Reshaping a nanobody's grip on a bacterial phosphoesterase

How does a binder hold a surface where acidic side chains sit beside greasy ones? The target here is a phosphoesterase from Bacteria, and the site mixes glutamates with valine, leucine and proline. A binder has to answer the negative charge without spoiling the oily contacts next to it. The starting point is a nanobody, altered one residue at a time, with each replacement made on the best design so far. Both the structures and the binding outcomes are computed, by scoring modelled interfaces, and none were measured in a laboratory.

Target sequence: MDEQDYTIGIISDTHGLLRPGVSTVFQDVDLIIHAGDIGSQSVLNELKSMSTVVAVRGNMDHEAWARGLPLTEVAEIGKSLVYVLHDVSRLDLEPSSSGFLAVINGHTHRPLIKKQNGVLYVNPGNSGPGSSNPTVALMHIKDGTLSARVETI

Starting nanobody: QVQLQESGGGLVQPGGSLRLSCAASGDFSSLDRVGWYRQAPGHQRELVAVKFKFRPDYYTESVKGRFTISRDNARKMVYLQMNSLKPEDTAVYYCNAANYWTAGIRHSDYSYWGQGTQVTVSS

In the starting model, the binder's Arg33 (CDR1) forms a salt bridge with the target's Glu73, and Arg55 (CDR2) forms one with Glu76. Between them, the binder's Phe52 lies against Val74, Glu76 and Leu81. Framework residues, among them Tyr37, Gln44 and Arg45, cover the loop around Pro70 and Leu71.

Problem: Can a larger aromatic ring in CDR3 find more to hold? The replacement is tyrosine 100 to tryptophan. The tyrosine has only a slight contact with the target's Glu76.

Solution: The two designs come out level in the prediction, so the starting nanobody stays the best design so far. Trp100 now rests against the target's Val54 and Glu73, and the binder's Gln39 gains a hydrogen bond to the backbone of Arg67. These extra contacts bring no predicted benefit, and the model doesn't show why.

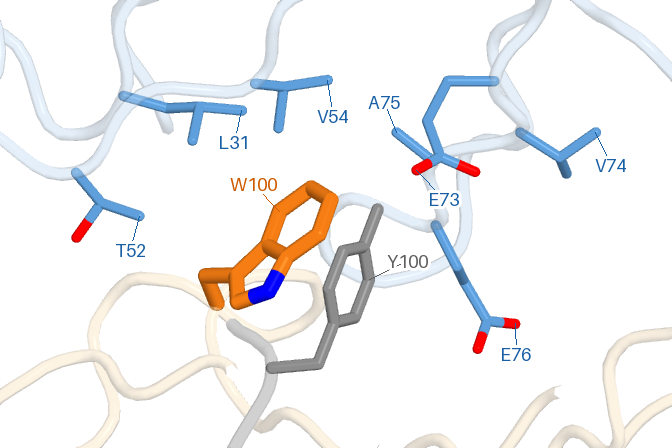
Tyrosine 100 to tryptophan, with the old side chain in gray, the new one in orange and target residues including Val54, Glu73 and Glu76 in blue. Each close-up shows one of several predicted models, with close polar atoms joined by dashes; the discussion ignores those that don't recur across predictions.

Problem: What does the charge at position 55 do? Arginine 55 to aspartate reverses it. The arginine pairs with the target's Glu76, lies along Leu81 and hydrogen-bonds to the backbone of Lys79.

Solution: Predicted affinity decreases sharply, and the replacement is dropped. The model finds no binding arrangement it can trust. A likely reason is repulsion, since aspartate would put a negative charge near Glu76.

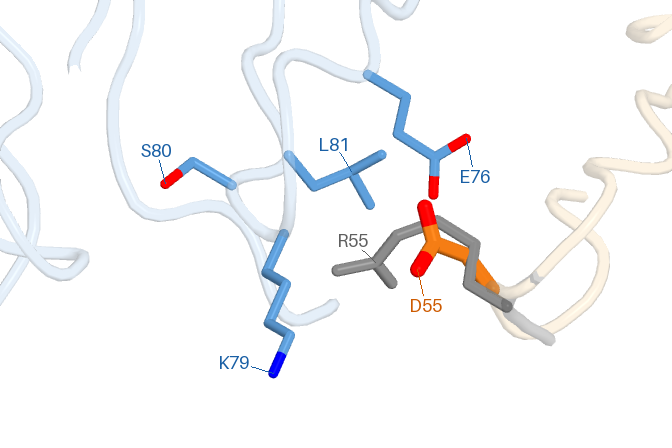
Arginine 55 to aspartate, laid onto the earlier design's pose, near the target's Glu76, Lys79, Ser80 and Leu81.

Problem: Does a large aromatic residue matter if it holds nothing? Tryptophan 101, in CDR3, makes no lasting contact with the target. The replacement is tryptophan 101 to serine.

Solution: This design is superior by the score and becomes the best design so far. Ser101 doesn't touch the target either. The new contacts are elsewhere in the binder: Gln39 bonds to the backbone of Arg67, Glu61 meets Leu93, and Ser108 hydrogen-bonds to Glu73. The benefit may be indirect, but the contacts don't show how it arises.

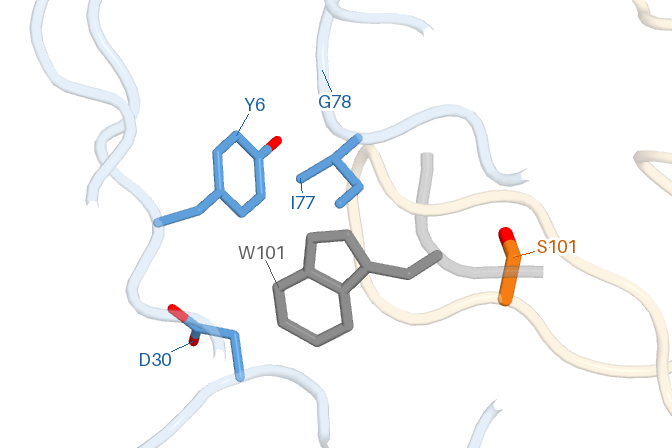
Tryptophan 101 to serine, with the target's Tyr6, Asp30, Ile77 and Gly78.

Problem: Is any positive charge enough opposite Glu73? The replacement is arginine 33 to lysine. The arginine, in CDR1, has a salt bridge with that glutamate and a hydrogen bond to the backbone of Val74.

Solution: The predicted effect is strongly negative, and arginine stays. No reliable pose emerges for the lysine version. Lysine keeps the charge but has fewer groups for hydrogen bonding, so it probably can't do both of arginine's jobs.

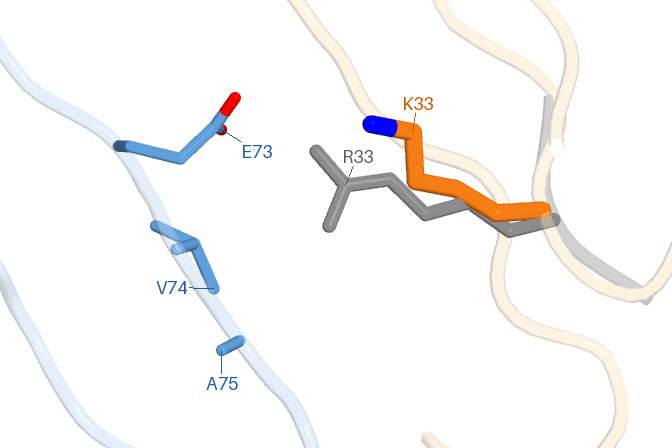
Arginine 33 to lysine, laid onto the earlier design's pose, near the target's Glu73, Val74 and Ala75.

Problem: How much does a second arginine near Glu76 contribute? The replacement is arginine 106 to serine, in CDR3. The arginine's side chain pairs with the target's Glu76, and its backbone also bonds to the backbone there.

Solution: The prediction can't separate the two designs, and the best design so far keeps its arginine. Ser106 loses the salt bridge but keeps the backbone pairing. Nearby contacts are reshuffled, with some gained and others lost. The side chain's charge seems to add little here, perhaps because Arg55 already answers Glu76.

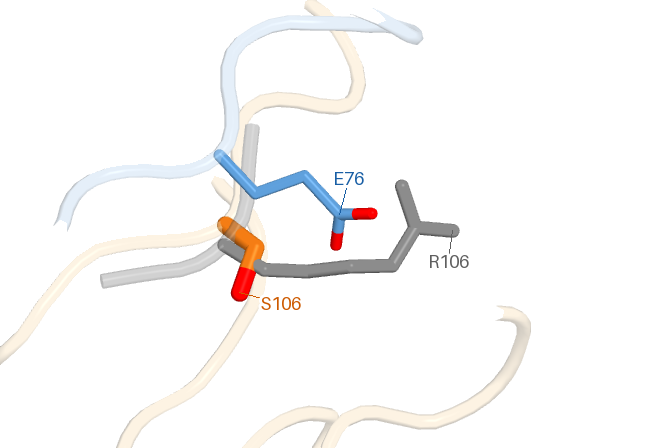
Arginine 106 to serine, beside the target's Glu76.

Problem: Must the side chain at position 105 be oily? Isoleucine 105, in CDR3, nestles among the target's Tyr6, Asp30, Leu31 and Ile77. Isoleucine 105 to threonine makes it smaller and more polar.

Solution: The threonine design is inferior by the score and isn't kept. The pose shifts, and Thr105 is left with a hydrogen bond from its backbone to Thr52. Neighboring CDR3 backbone bonds to Tyr6, Gly78 and Glu76 disappear. Threonine probably offers too little greasy surface to replace isoleucine's contacts.

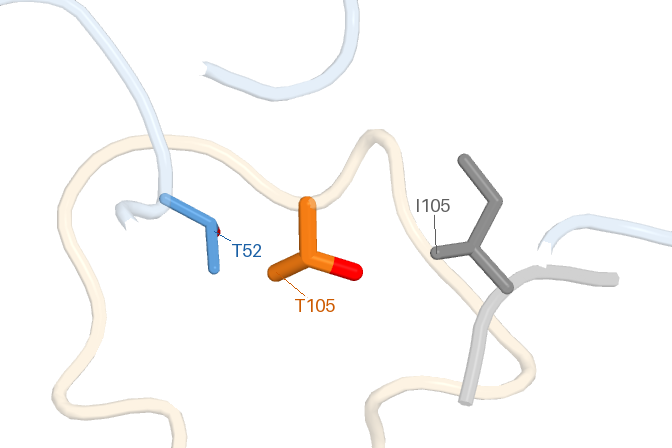
Isoleucine 105 to threonine, with the old binder laid onto the new pose, near the target's Thr52.

Problem: Could position 55 work without any charge? Arginine 55 to isoleucine tests this, giving up a side chain that bridges to Glu76, touches Leu81 and bonds to the backbone of Lys79.

Solution: It falls far behind in the prediction, so arginine remains. Ile55 touches only Glu76, the pose shifts, and several CDR3 contacts are lost. Isoleucine's modest bulk probably doesn't make up for the missing salt bridge and hydrogen bond.

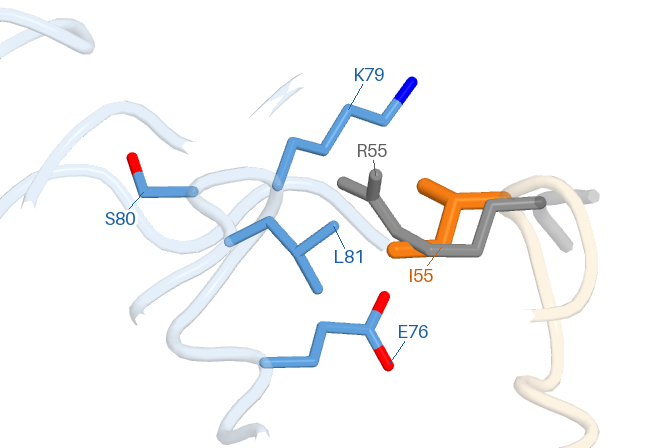
Arginine 55 to isoleucine, near the target's Glu76, Lys79, Ser80 and Leu81.

Problem: Can glycine 104 accept a side chain? The replacement is glycine 104 to aspartate, in CDR3. The glycine pairs backbone to backbone with the target's Gly78.

Solution: Predicted affinity drops steeply, and glycine is retained. Asp104 has no lasting contact with the target. The pose moves, and the neighboring backbone bonds to Tyr6 and Glu76 are lost too. The added bulk and charge probably don't suit a spot that glycine fills with backbone alone.

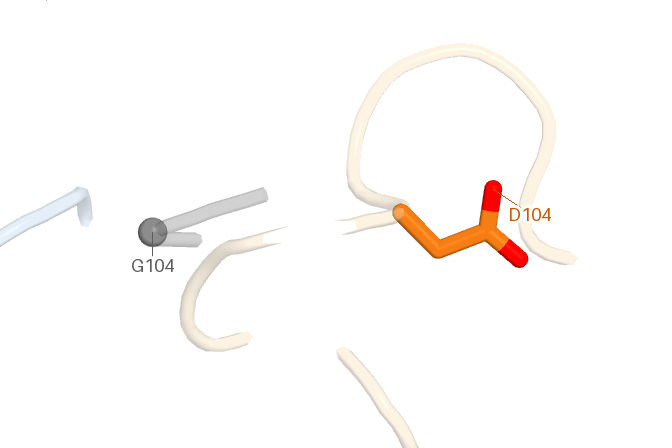
Glycine 104 to aspartate, with the old binder laid onto the new pose and no target residue close enough to be drawn.

Problem: What if position 105 is more strongly polar? In isoleucine 105 to asparagine, an amide takes the place of the side chain that sits against Tyr6, Asp30, Leu31 and Ile77.

Solution: This design is far inferior by the score and goes no further. Asn105 only grazes the target's Thr52, the pose shifts, and backbone bonds to Tyr6 and Gly78 vanish. A polar amide is likely a poor match for a partly greasy setting.

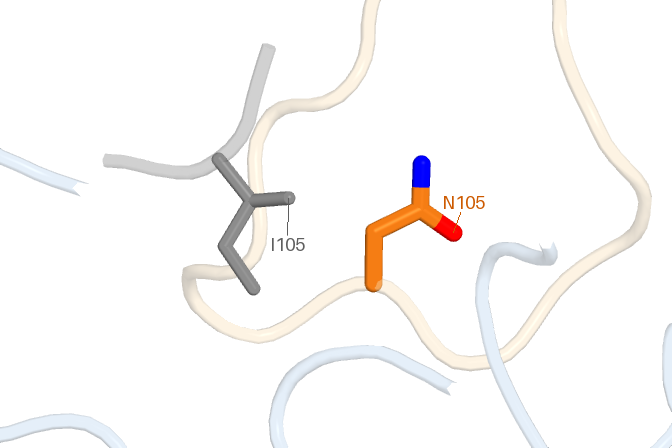
Isoleucine 105 to asparagine, with the old binder laid onto the new pose and no target residue close enough to be drawn.

Problem: Would an aromatic ring serve position 105? Isoleucine 105 to tyrosine adds size and a hydroxyl in place of the same four-residue contact.

Solution: The design comes out behind in the prediction, and isoleucine stays. Tyr105 finds no stable partner on the target, and the bonds to Tyr6 and Gly78 are again missing. The larger ring probably doesn't fit where isoleucine did.

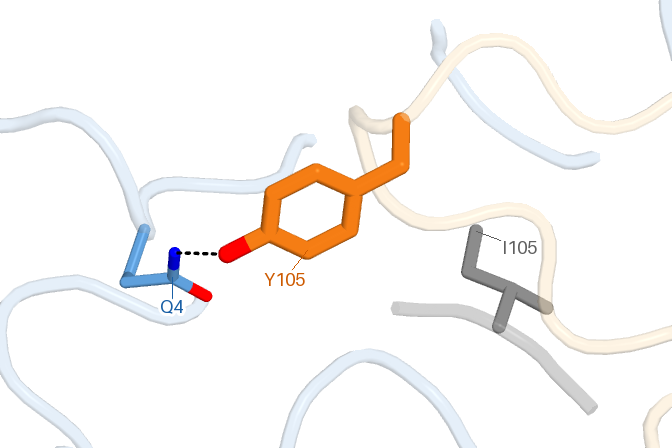
Isoleucine 105 to tyrosine, with the old binder laid onto the new pose, near the target's Gln4.

Problem: Can a broad, uncharged ring do the work of arginine 55? The replacement is arginine 55 to phenylalanine, which gives up the salt bridge with Glu76, the contact with Leu81 and the bond to the backbone of Lys79.

Solution: The predicted effect is positive, and this becomes the best design so far. Phe55 spreads over the target's Glu76, Lys79, Ser80 and Leu81, while the backbone of the binder's Phe54 gains a hydrogen bond to Glu76. The pose shifts, at the cost of the Glu61 contact and the CDR3 backbone pairings with Gly78 and Glu76. The wide aromatic surface probably compensates for the lost charge, as isoleucine could not.

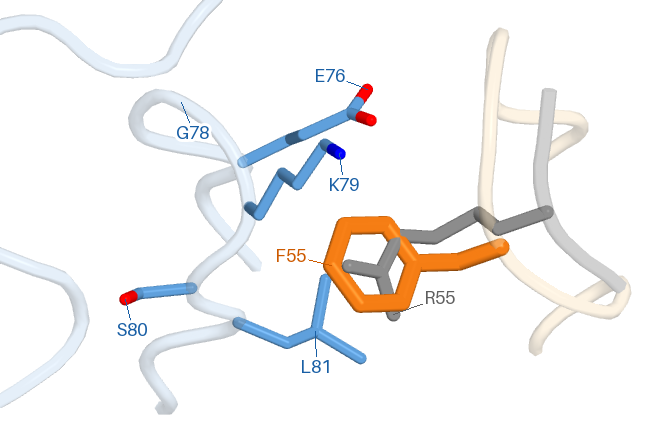
Arginine 55 to phenylalanine, among the target's Glu76, Gly78, Lys79, Ser80 and Leu81.

Problem: Does a CDR3 residue that doesn't touch the target still matter? Threonine 102 to valine swaps a hydroxyl for a methyl group, at a position with no lasting target contact.

Solution: Predicted affinity decreases greatly, and threonine is kept. Val102 makes no lasting contact either, so the interface doesn't explain the loss.

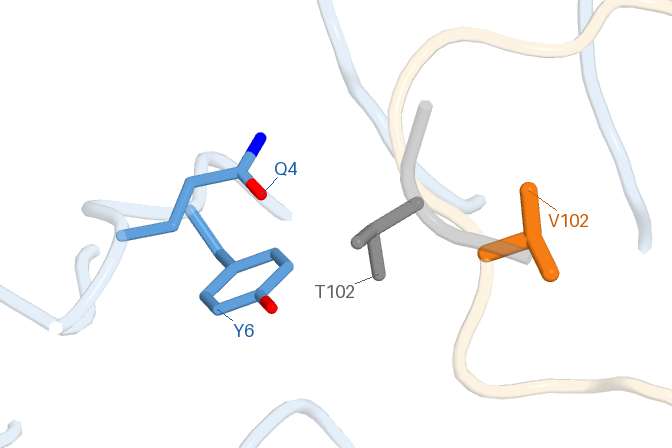
Threonine 102 to valine, with the target's Gln4 and Tyr6.

Problem: With Phe55 in place, is there room for a ring at position 105? In the current pose isoleucine 105 touches only the target's Asp30. The replacement is isoleucine 105 to phenylalanine.

Solution: It is inferior by the score, so isoleucine remains. Phe105 loses the Asp30 contact and gains none. Being hydrophobic is evidently not enough, and the ring's size may be the difficulty.

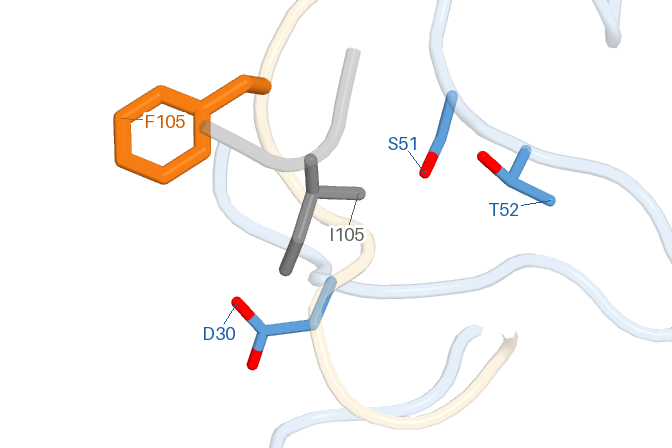
Isoleucine 105 to phenylalanine, with the target's Asp30, Ser51 and Thr52.

Problem: Does the oily patch under phenylalanine 52 tolerate a hydroxyl? The residue sits in CDR2 against the target's Val74, Glu76 and Leu81. The replacement is phenylalanine 52 to tyrosine.

Solution: The prediction puts this design far behind, and phenylalanine stays. The model gives no dependable pose. The added polar group is probably unwelcome in a close, largely greasy contact.

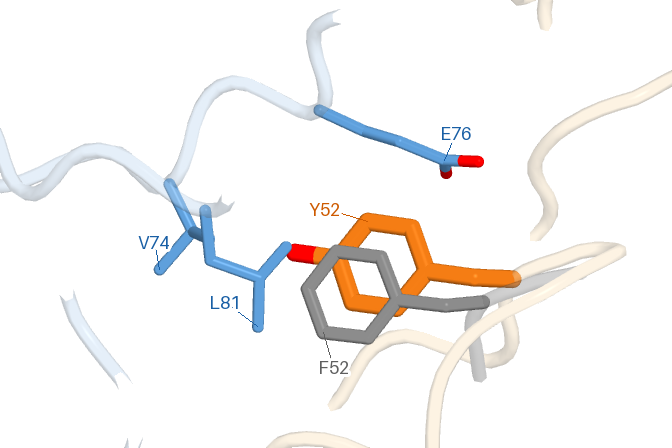
Phenylalanine 52 to tyrosine, near the target's Val74, Glu76 and Leu81.

Problem: Is the exact shape at position 105 important? Isoleucine 105 to leucine keeps the size and greasiness but moves the branch point. The isoleucine touches Asp30.

Solution: Predicted affinity decreases, and the best design so far is unchanged. Leu105 has no stable target contact. With size and polarity so alike, side-chain shape is the likeliest difference.

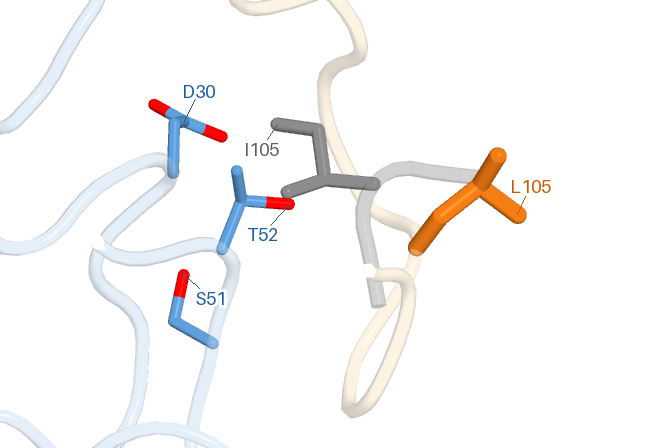
Isoleucine 105 to leucine, with the target's Asp30, Ser51 and Thr52.

Problem: Can a neutral hydrogen-bonding residue replace arginine 33? Arginine 33 to tyrosine tests the salt bridge with Glu73 and the bond to the backbone of Val74 together.

Solution: The predicted effect is strongly negative, so arginine stays. Tyr33 still hydrogen-bonds to Glu73, but the charge pairing and the link to Val74 are gone. One neutral hydrogen bond is probably a weak substitute for both.

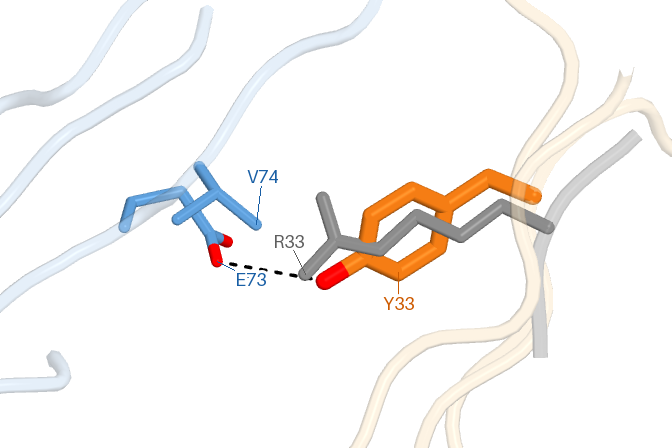
Arginine 33 to tyrosine, near the target's Glu73 and Val74.

Problem: Does position 52 need an aromatic ring at all? Phenylalanine 52 to leucine keeps the side chain oily but makes it smaller. The ring touches Val74, Glu76 and Leu81.

Solution: The leucine design comes out ahead in the prediction and is carried forward. Leu52 keeps Glu76 and Leu81 but gives up Val74. Elsewhere in the binder, Tyr37 now also touches Glu73, and Phe54 reaches Gly78. A smaller greasy side chain may let its neighbors settle closer.

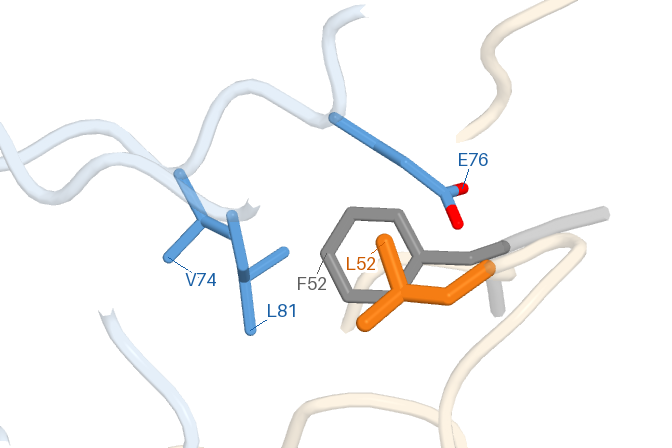
Phenylalanine 52 to leucine, near the target's Val74, Glu76 and Leu81.

The best design overall therefore carries three replacements: tryptophan 101 to serine, arginine 55 to phenylalanine and phenylalanine 52 to leucine. It is far superior to the starting nanobody by the score.

Final nanobody: QVQLQESGGGLVQPGGSLRLSCAASGDFSSLDRVGWYRQAPGHQRELVAVKLKFFPDYYTESVKGRFTISRDNARKMVYLQMNSLKPEDTAVYYCNAANYSTAGIRHSDYSYWGQGTQVTVSS

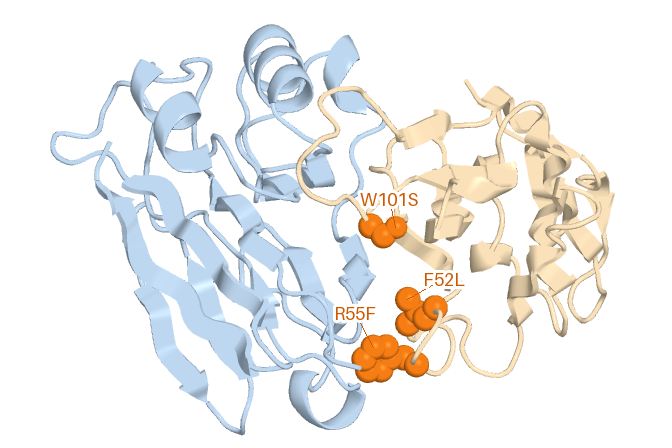
The whole final complex, with the target in pale blue, the binder in pale orange and the side chains that differ from the start as orange spheres.

What does this target want from a binder? The predictions favor arginine at position 33, where it meets both Glu73 and the backbone of Val74; neither lysine nor tyrosine replaces it. At position 55 they favor a broad aromatic side chain over Glu76, Lys79, Ser80 and Leu81. Arginine is workable there, while aspartate and isoleucine are poor choices. Position 52 calls for a purely greasy side chain, with leucine ahead of phenylalanine and tyrosine best avoided.

In CDR3, the predictions favor isoleucine at 105 over every alternative tried, polar or greasy. The reason is only partly visible, because Ile105 has no listed contact in the final model. Glycine at 104 is preferred to aspartate, although its bond to Gly78 can't be essential, since the gain with Phe55 came without it. Serine at 101 and threonine at 102 matter for reasons the contacts don't reveal. Around them, the framework's Tyr37, Gln44, Arg45 and Leu47 keep hold of the loop and strand from Arg57 to Val74, but none of these four was varied, so their importance is untested.